Engineer: A lone arginine sits among the acidic and nonpolar residues of this site on a SnoaL-like domain protein from Gammaproteobacteria. The binder is a nanobody, numbered sequentially rather than by an antibody scheme.

The target is: MTDQIDTADHILELERMTSRLLATGDVDKMMEYMAEDVKLLNPGMELLVGNHHEKEGLEAARDTEGLDMSFQPTGAEISSSGDMAFAYGEISMKLPDGSQQTEKYVTIWRKKHGKWQVVLQARNANE

The starting nanobody is: QVQLVESGGGLVQAGGSLRLSCTASGRTISYYDMAWFRQAPGKEREFLATVRAIDGSTYYMDSVKGRFTISRDKGKNTVYLQMDSLKPEDTAVYYCTATFEQYPGIEYWGQGTQVTVSS

The predicted pose of the binder on its target:
């Protein structure tokens, strides 16, 4: 594995891949990209630790009629050591009542044993 | 999908007690905030009590605090409302709800169970 594989563009590719997994509802595969002890900073609630929280939340959202969620990465930066990165972007949600909400987000990725996983995810409501 | 079914309602004399049950199917309640509401005839729906998924903490409206107790049994996938010292003004249809805090728009309601408190 070379430094060329671990660029900011690679992190954006991971973000776009997980965005497609969300769109198809493949939550189990998304969890492969989240650390077991991932930190989840969600709007209006306390810190959650553990990817099982995100699995349950994404499954509940997928199973909720009229709720559509998507995210689009905007950019990423990678550390000089090539083993930590962040990505950020926007989240769009259409709610069952027909209203829409948007959020912005950041994910922190860490490479461990040749594998990139999200170790922290924060969401912040736009209003 | 989550379905919630309330039971345990009925007719009781003032000062008496009832225990309402709300059994969920489809998903475990361990990840949902569970709450009880009621609606008396001609009145707006009123929030009563909640138990949070993340830490099990409870919150009660002043009108029922000290008289009503919310609890849950994860093994039976059921949430309870123990109602003591019942008053005629507690007469209403009681509803159980489940909400998921991490993402907006995830909310389920039961069909309701009637409680009638006679003087």
């Amino acid at each position: 594995m070379t430094d060329q594989i671990d660029t900011a563009d690679h992190i954006l590719e991971l973000e776009r891949m997980t965005s497609r997994l969300l769109a198809t509802g493949d939550v189990d595969k998304m969890m492969e990209y989240m650390a077991e002890d991932v930190k989840l900073l969600n709007p209006g609630m306390e810190l959650l630790v553990g990817n099982h929280h995100e699995k349950e939340g994404l499954e509940a959202a997928r199973d909720t009629e009229g709720l559509d969620m998507s995210f689009q990465p905007t950019g990423a930066e990678i550390s000089s050591s090539g083993d930590m990165a962040f990505a950020y972007g926007e989240i769009s949600m259409k709610l069952p009542d027909g209203s829409q909400q948007t959020e912005k987000y950041v994910t922190i990725w860490r490479k461990k044993h040749g594998k990139w996983q999200v170790v922290l995810q924060a969401r912040n409501a736009n209003e | 999908q989550v379905q919630l079914v309330e039971s345990g309602g009925g007719l009781v004399q003032a000062g008496g007690s009832l225990r309402l049950s709300c059994t969920a199917s489809g998903r475990t309640i361990s990840y949902y905030d569970m709450a009880w509401f009621r609606q008396a005839p001609g009145k707006e729906r009123e929030f009563l009590a909640t138990v949070r998924a993340i830490d099990g903490s409870t919150y009660y409206m002043d009108s029922v605090k000290g008289r009503f107790t919310i609890s849950r049994d994860k093994g039976k996938n059921t949430v309870y409302l123990q109602m003591d010292s019942l008053k005629p003004e507690d007469t209403a249809v009681y509803y159980c709800t489940a909400t998921f805090e991490q993402y907006p728009g995830i909310e389920y309601w039961g069909q309701g169970t009637q409680v009638t408190v006679s003087s």

Analyst: Every structure and binding effect here is a prediction, and none is an experimental finding.

Engineer: Would the nanobody bind better or worse after G105Y in CDR3?

Analyst: Much worse, by prediction. The glycine only grazes target T64 and P96, and the tyrosine variant cannot be placed reliably. The loop may need glycine's small size or flexibility.

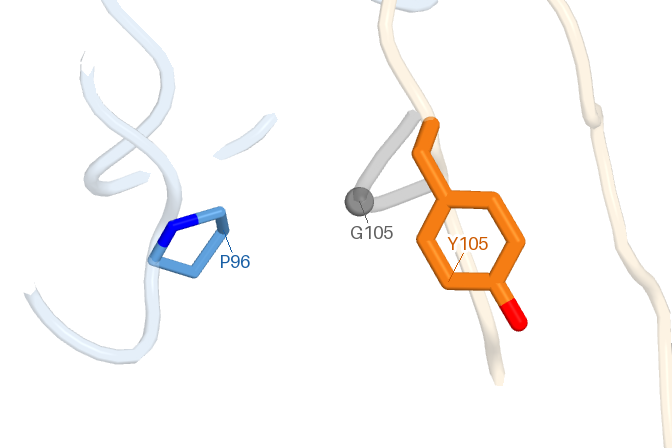
G105Y overlaid on the earlier pose near target P96, with the old residue gray, the new one orange and the target blue. Throughout, dashed lines are the polar contacts of just the one model drawn; the text follows the consensus of the predictions, so the two can differ.

Engineer: Does I54Y in CDR2, with P104L in CDR3, strengthen its hold?

Analyst: No, predicted binding weakens. The isoleucine just brushes target L48, while the proline rests against target M93, L95 and Q101. Losing that proline's fit may matter, but the variant's pose is uncertain and the swaps cannot be separated.

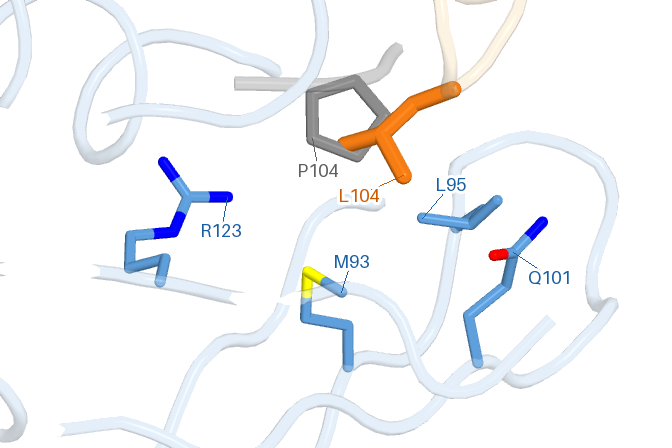
P104L beside target M93, L95, Q101 and R123.

Engineer: Is I54F harmful or helpful to the complex?

Analyst: Helpful, as modelled, and this becomes the running best. Where isoleucine scarcely reaches target L48, phenylalanine lies against M45, E46 and L48. The broad ring probably covers this target loop better, although binder R27 loses its salt bridge to target E59.

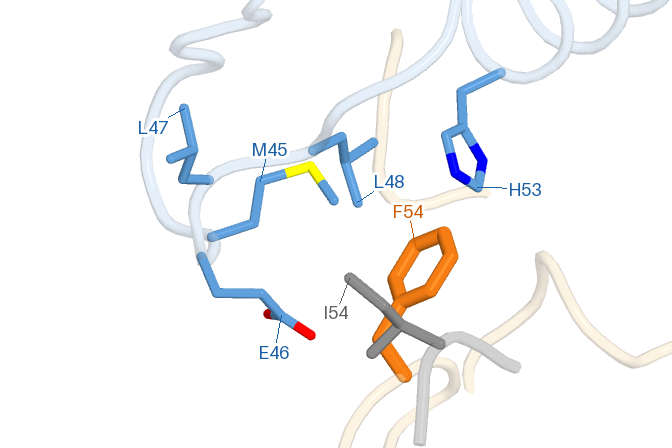
I54F with target M45, E46, L47, L48 and H53.

Engineer: How would binding shift with R52T in CDR2?

Analyst: It is expected to weaken. In the running best, R52 forms a salt bridge with target E46. Threonine, short and neutral, makes no lasting contact, and regaining the bridge from binder R27 to target E59 apparently does not compensate.

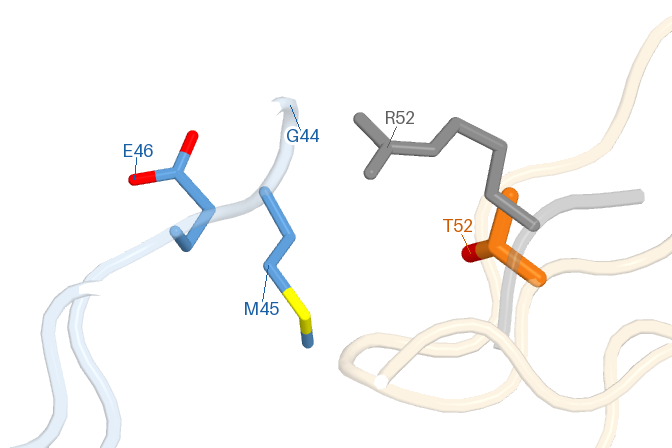
R52T near target G44, M45 and E46.

Engineer: Sort G56D in CDR2 plus F100H in CDR3: stronger binder, weaker binder or no change?

Analyst: Stronger, by prediction, so both swaps join the running best. Binder position 56 has no stable contact either way. F100 lies against target E56, G57 and A60, whereas histidine hydrogen-bonds to E56, plausibly suiting this acidic helix. Binder Y108 gains a hydrogen bond to target T64, while binder Y31 and F54 let go of target H53 and M45, respectively. Neither swap can take sole credit.

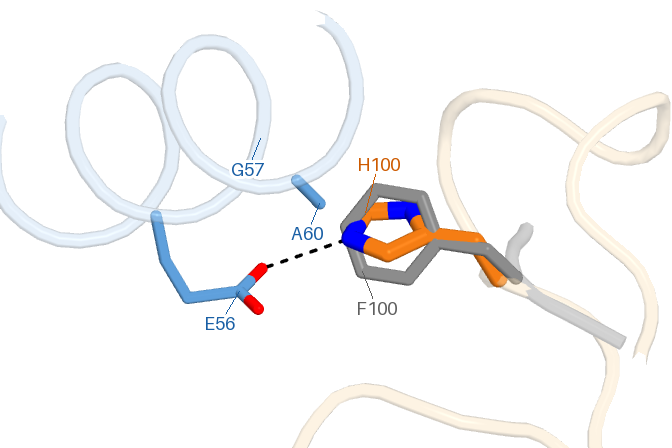
F100H beside target E56, G57 and A60.

Engineer: Would binding be better or worse after R52K?

Analyst: Worse, the predictions suggest. Lysine keeps the positive charge but loses the salt bridge to target E46, so arginine's reach and forked tip may matter. Hydrogen bonds also shift in CDR3, with those to target E56 and N42 lost and one to E54 gained.

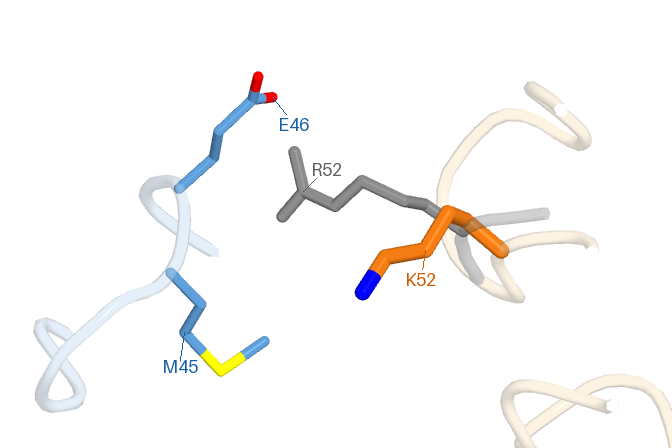
R52K near target M45 and E46.

Engineer: Does I106T in CDR3 tighten the grip?

Analyst: No, computed binding gets much weaker. Isoleucine nestles against target A60, A61, T64 and L67, where a helix gives way to a loop. Threonine touches only the alanines, and is probably too small and polar for this largely nonpolar patch.

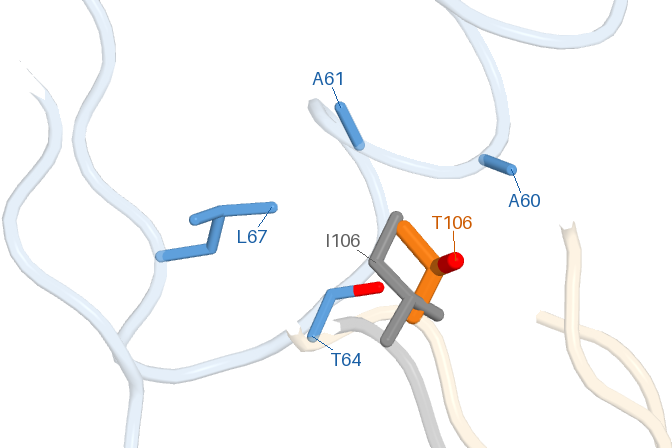
I106T with target A60, A61, T64 and L67.

Engineer: Is Y31F in CDR1, together with I106V, harmful or helpful?

Analyst: Very harmful, as modelled. Either ring at binder position 31 touches target E56, but valine loses target T64 and L67, just as threonine does. That suggests length matters at 106 even without polarity, though Y31F may share the blame.

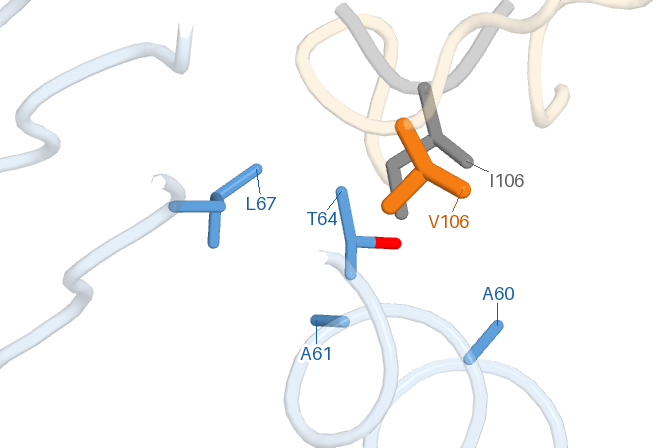
I106V with target A60, A61, T64 and L67.

Engineer: How would binding shift if the nanobody took on F54Y?

Analyst: It is predicted to weaken sharply. Tyrosine keeps phenylalanine's contacts with target E46 and L48, and adds L47, including a hydrogen bond to its backbone. Binder Y108 loses its bond to target T64, but the contacts do not readily explain so large a drop.

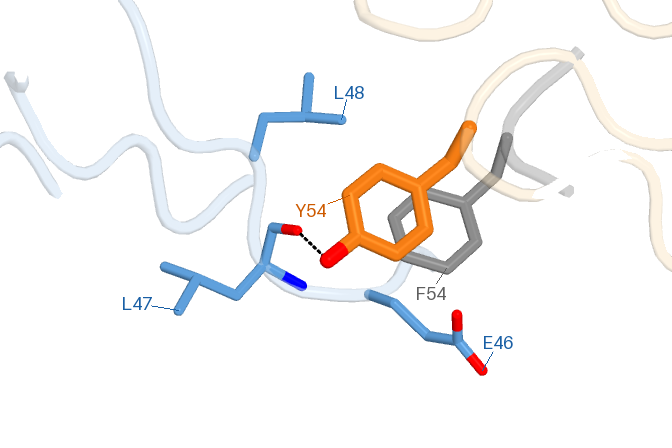
F54Y beside target E46, L47 and L48.

Engineer: Where does R27Y with Y31F, both in CDR1, belong: stronger, weaker or unchanged?

Analyst: Far weaker, by prediction. R27 forms salt bridges with target E56, E59 and D63, while tyrosine there finds no steady partner. F31 still touches target E56, and binder Y108 loses its bond to target T64. Removing a positive charge from the acidic helix is the likeliest cause, though it is not isolated.

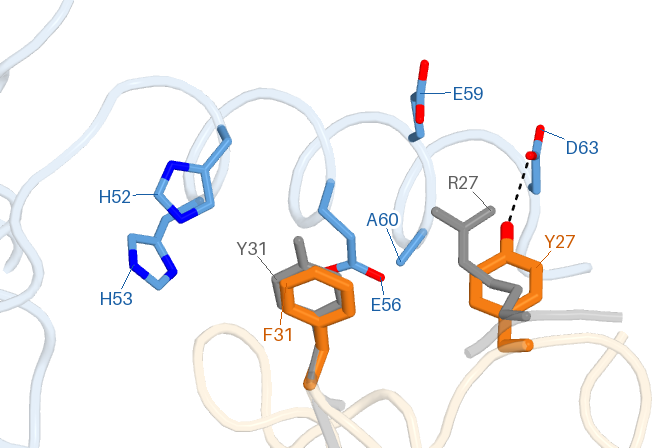
R27Y and Y31F along target H52, H53, E56, E59, A60 and D63.

Engineer: Would it bind better or worse after Y31D?

Analyst: Worse, as computed. Aspartate touches target E56 as tyrosine does, but that puts two negative charges together, which is probably unfavorable. Binder H100 also loses its hydrogen bond to the same glutamate.

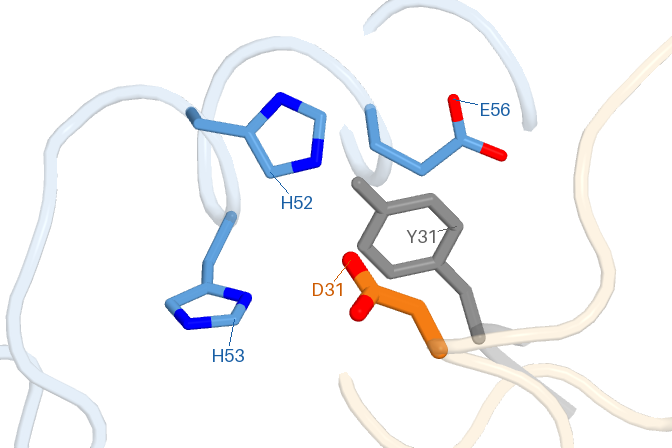
Y31D near target H52, H53 and E56.

Engineer: Does pairing R52K with F54L strengthen the hold?

Analyst: No, predicted binding falls steeply. Lysine again loses the salt bridge to target E46, while leucine touches E46 but gives up target L48. The fall exceeds that for R52K alone, suggesting that losing the ring adds a cost.

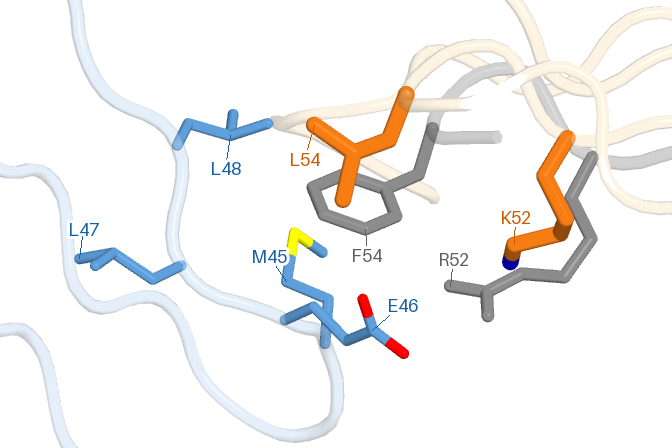
F54L and R52K with target M45, E46, L47 and L48.

Engineer: Is R52Y harmful or helpful?

Analyst: Very harmful, in the model. The salt bridge to target E46 disappears, and tyrosine settles on nothing in its place. An uncharged ring seems a poor substitute for arginine beside this acid.

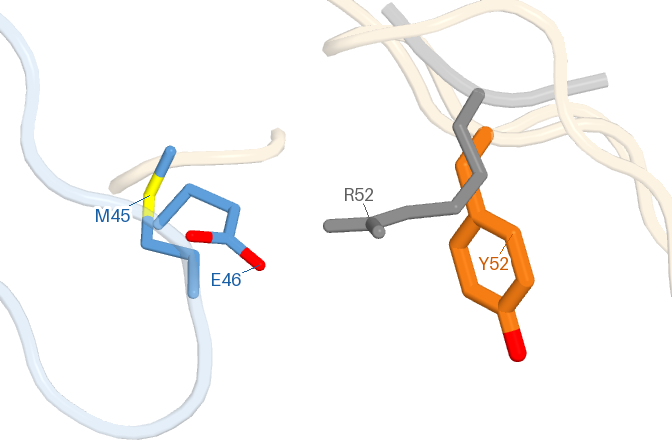
R52Y near target M45 and E46.

Engineer: Which way would F54I move binding?

Analyst: It is expected to weaken greatly. Restoring the starting isoleucine keeps target L48 but loses E46, supporting the idea that a flat ring spans this loop better than a branched chain.

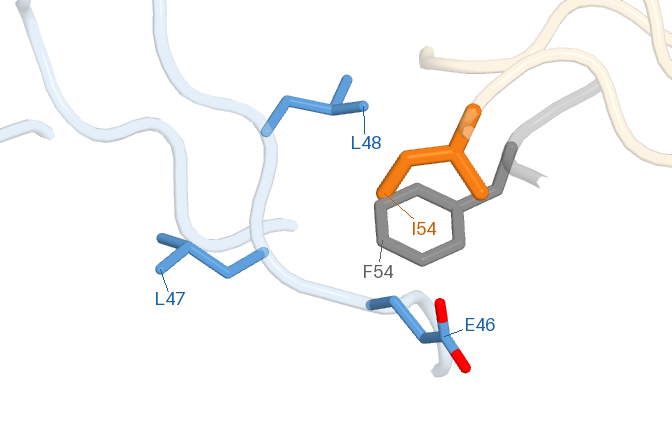
F54I beside target E46, L47 and L48.

Engineer: Sort F54H with G105R: stronger, weaker or no change?

Analyst: Much weaker, by prediction. Histidine keeps target E46 but loses L48. Where glycine skims target L95 and P96, arginine leans on L95, forms a salt bridge with D97 and hydrogen-bonds to Q101. Lost nonpolar contact or strain in CDR3 could outweigh those gains, but this variant cannot tell us which.

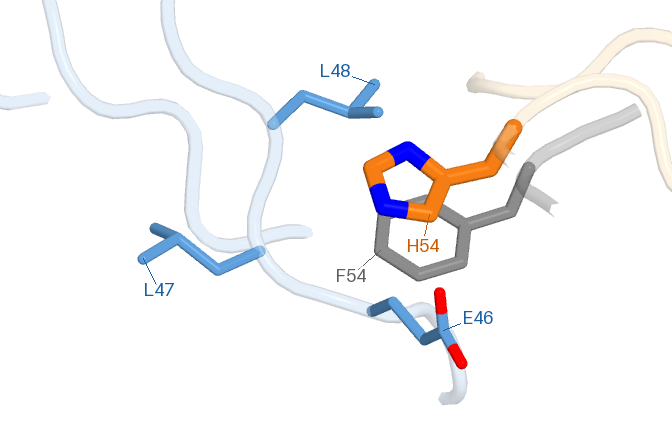
F54H beside target E46, L47 and L48.

Engineer: Would the nanobody bind better or worse after E101V in CDR3?

Analyst: Better, as modelled, and it becomes the running best. Both side chains touch target M45, but nonpolar valine probably suits methionine better and removes a negative charge near an acidic site. Binder Y31 regains target H53, and binder F54 regains M45. The gain comes despite binder R52 losing its salt bridge, and binder H100 and Q102 their hydrogen bonds to target E56 and N42.

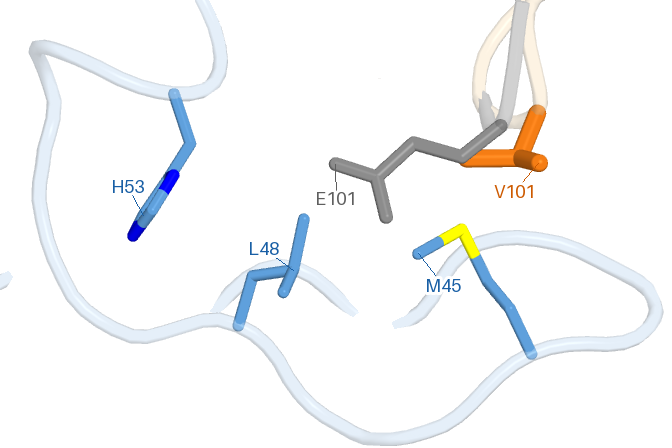
E101V with target M45, L48 and H53.

Engineer: Which design is best overall?

Analyst: The one carrying I54F, G56D, F100H and E101V. It is predicted to bind far better than the start, with a confidently modelled interface.

Its sequence is: QVQLVESGGGLVQAGGSLRLSCTASGRTISYYDMAWFRQAPGKEREFLATVRAFDDSTYYMDSVKGRFTISRDKGKNTVYLQMDSLKPEDTAVYYCTATHVQYPGIEYWGQGTQVTVSS

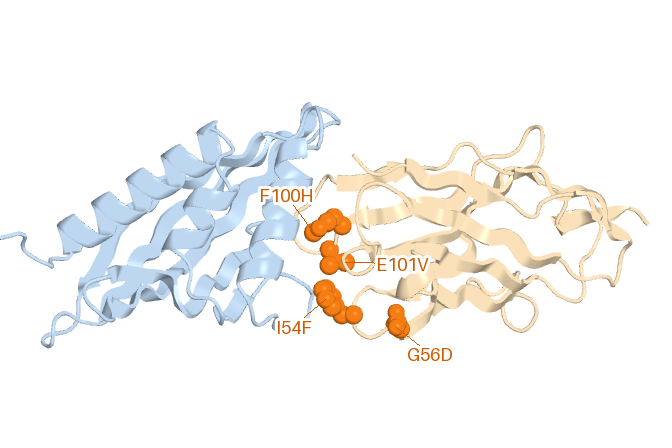
The whole final complex, with the target pale blue, the binder pale orange and side chains that differ from the start as orange spheres.

Engineer: So what does this target want from a binder?

Analyst: The predictions favor nonpolar cover for the target loop holding M45 and L48, from phenylalanine at binder position 54 and valine at 101. They favor isoleucine at 106, long enough to reach target L67. Along the acidic helix, they point to arginine at binder position 27 and tyrosine at 31, with H100 supported only in combination with D56. Arginine also beats every replacement at 52, although its salt bridge is absent from the final model and may not be the whole reason.

Binder Q102, Y103 and P104 carry much of the remaining modelled interface, though none is swapped alone. Q102 hydrogen-bonds through its backbone to target R123, the site's lone arginine. Y103 lies against that arginine and bonds to target E54, and P104 covers target M93 and L95.

The predictions argue against bulky residues at binder position 105, shorter ones at 106, an acid at 31, and even tyrosine at 54, whose extra contacts come with weaker computed binding.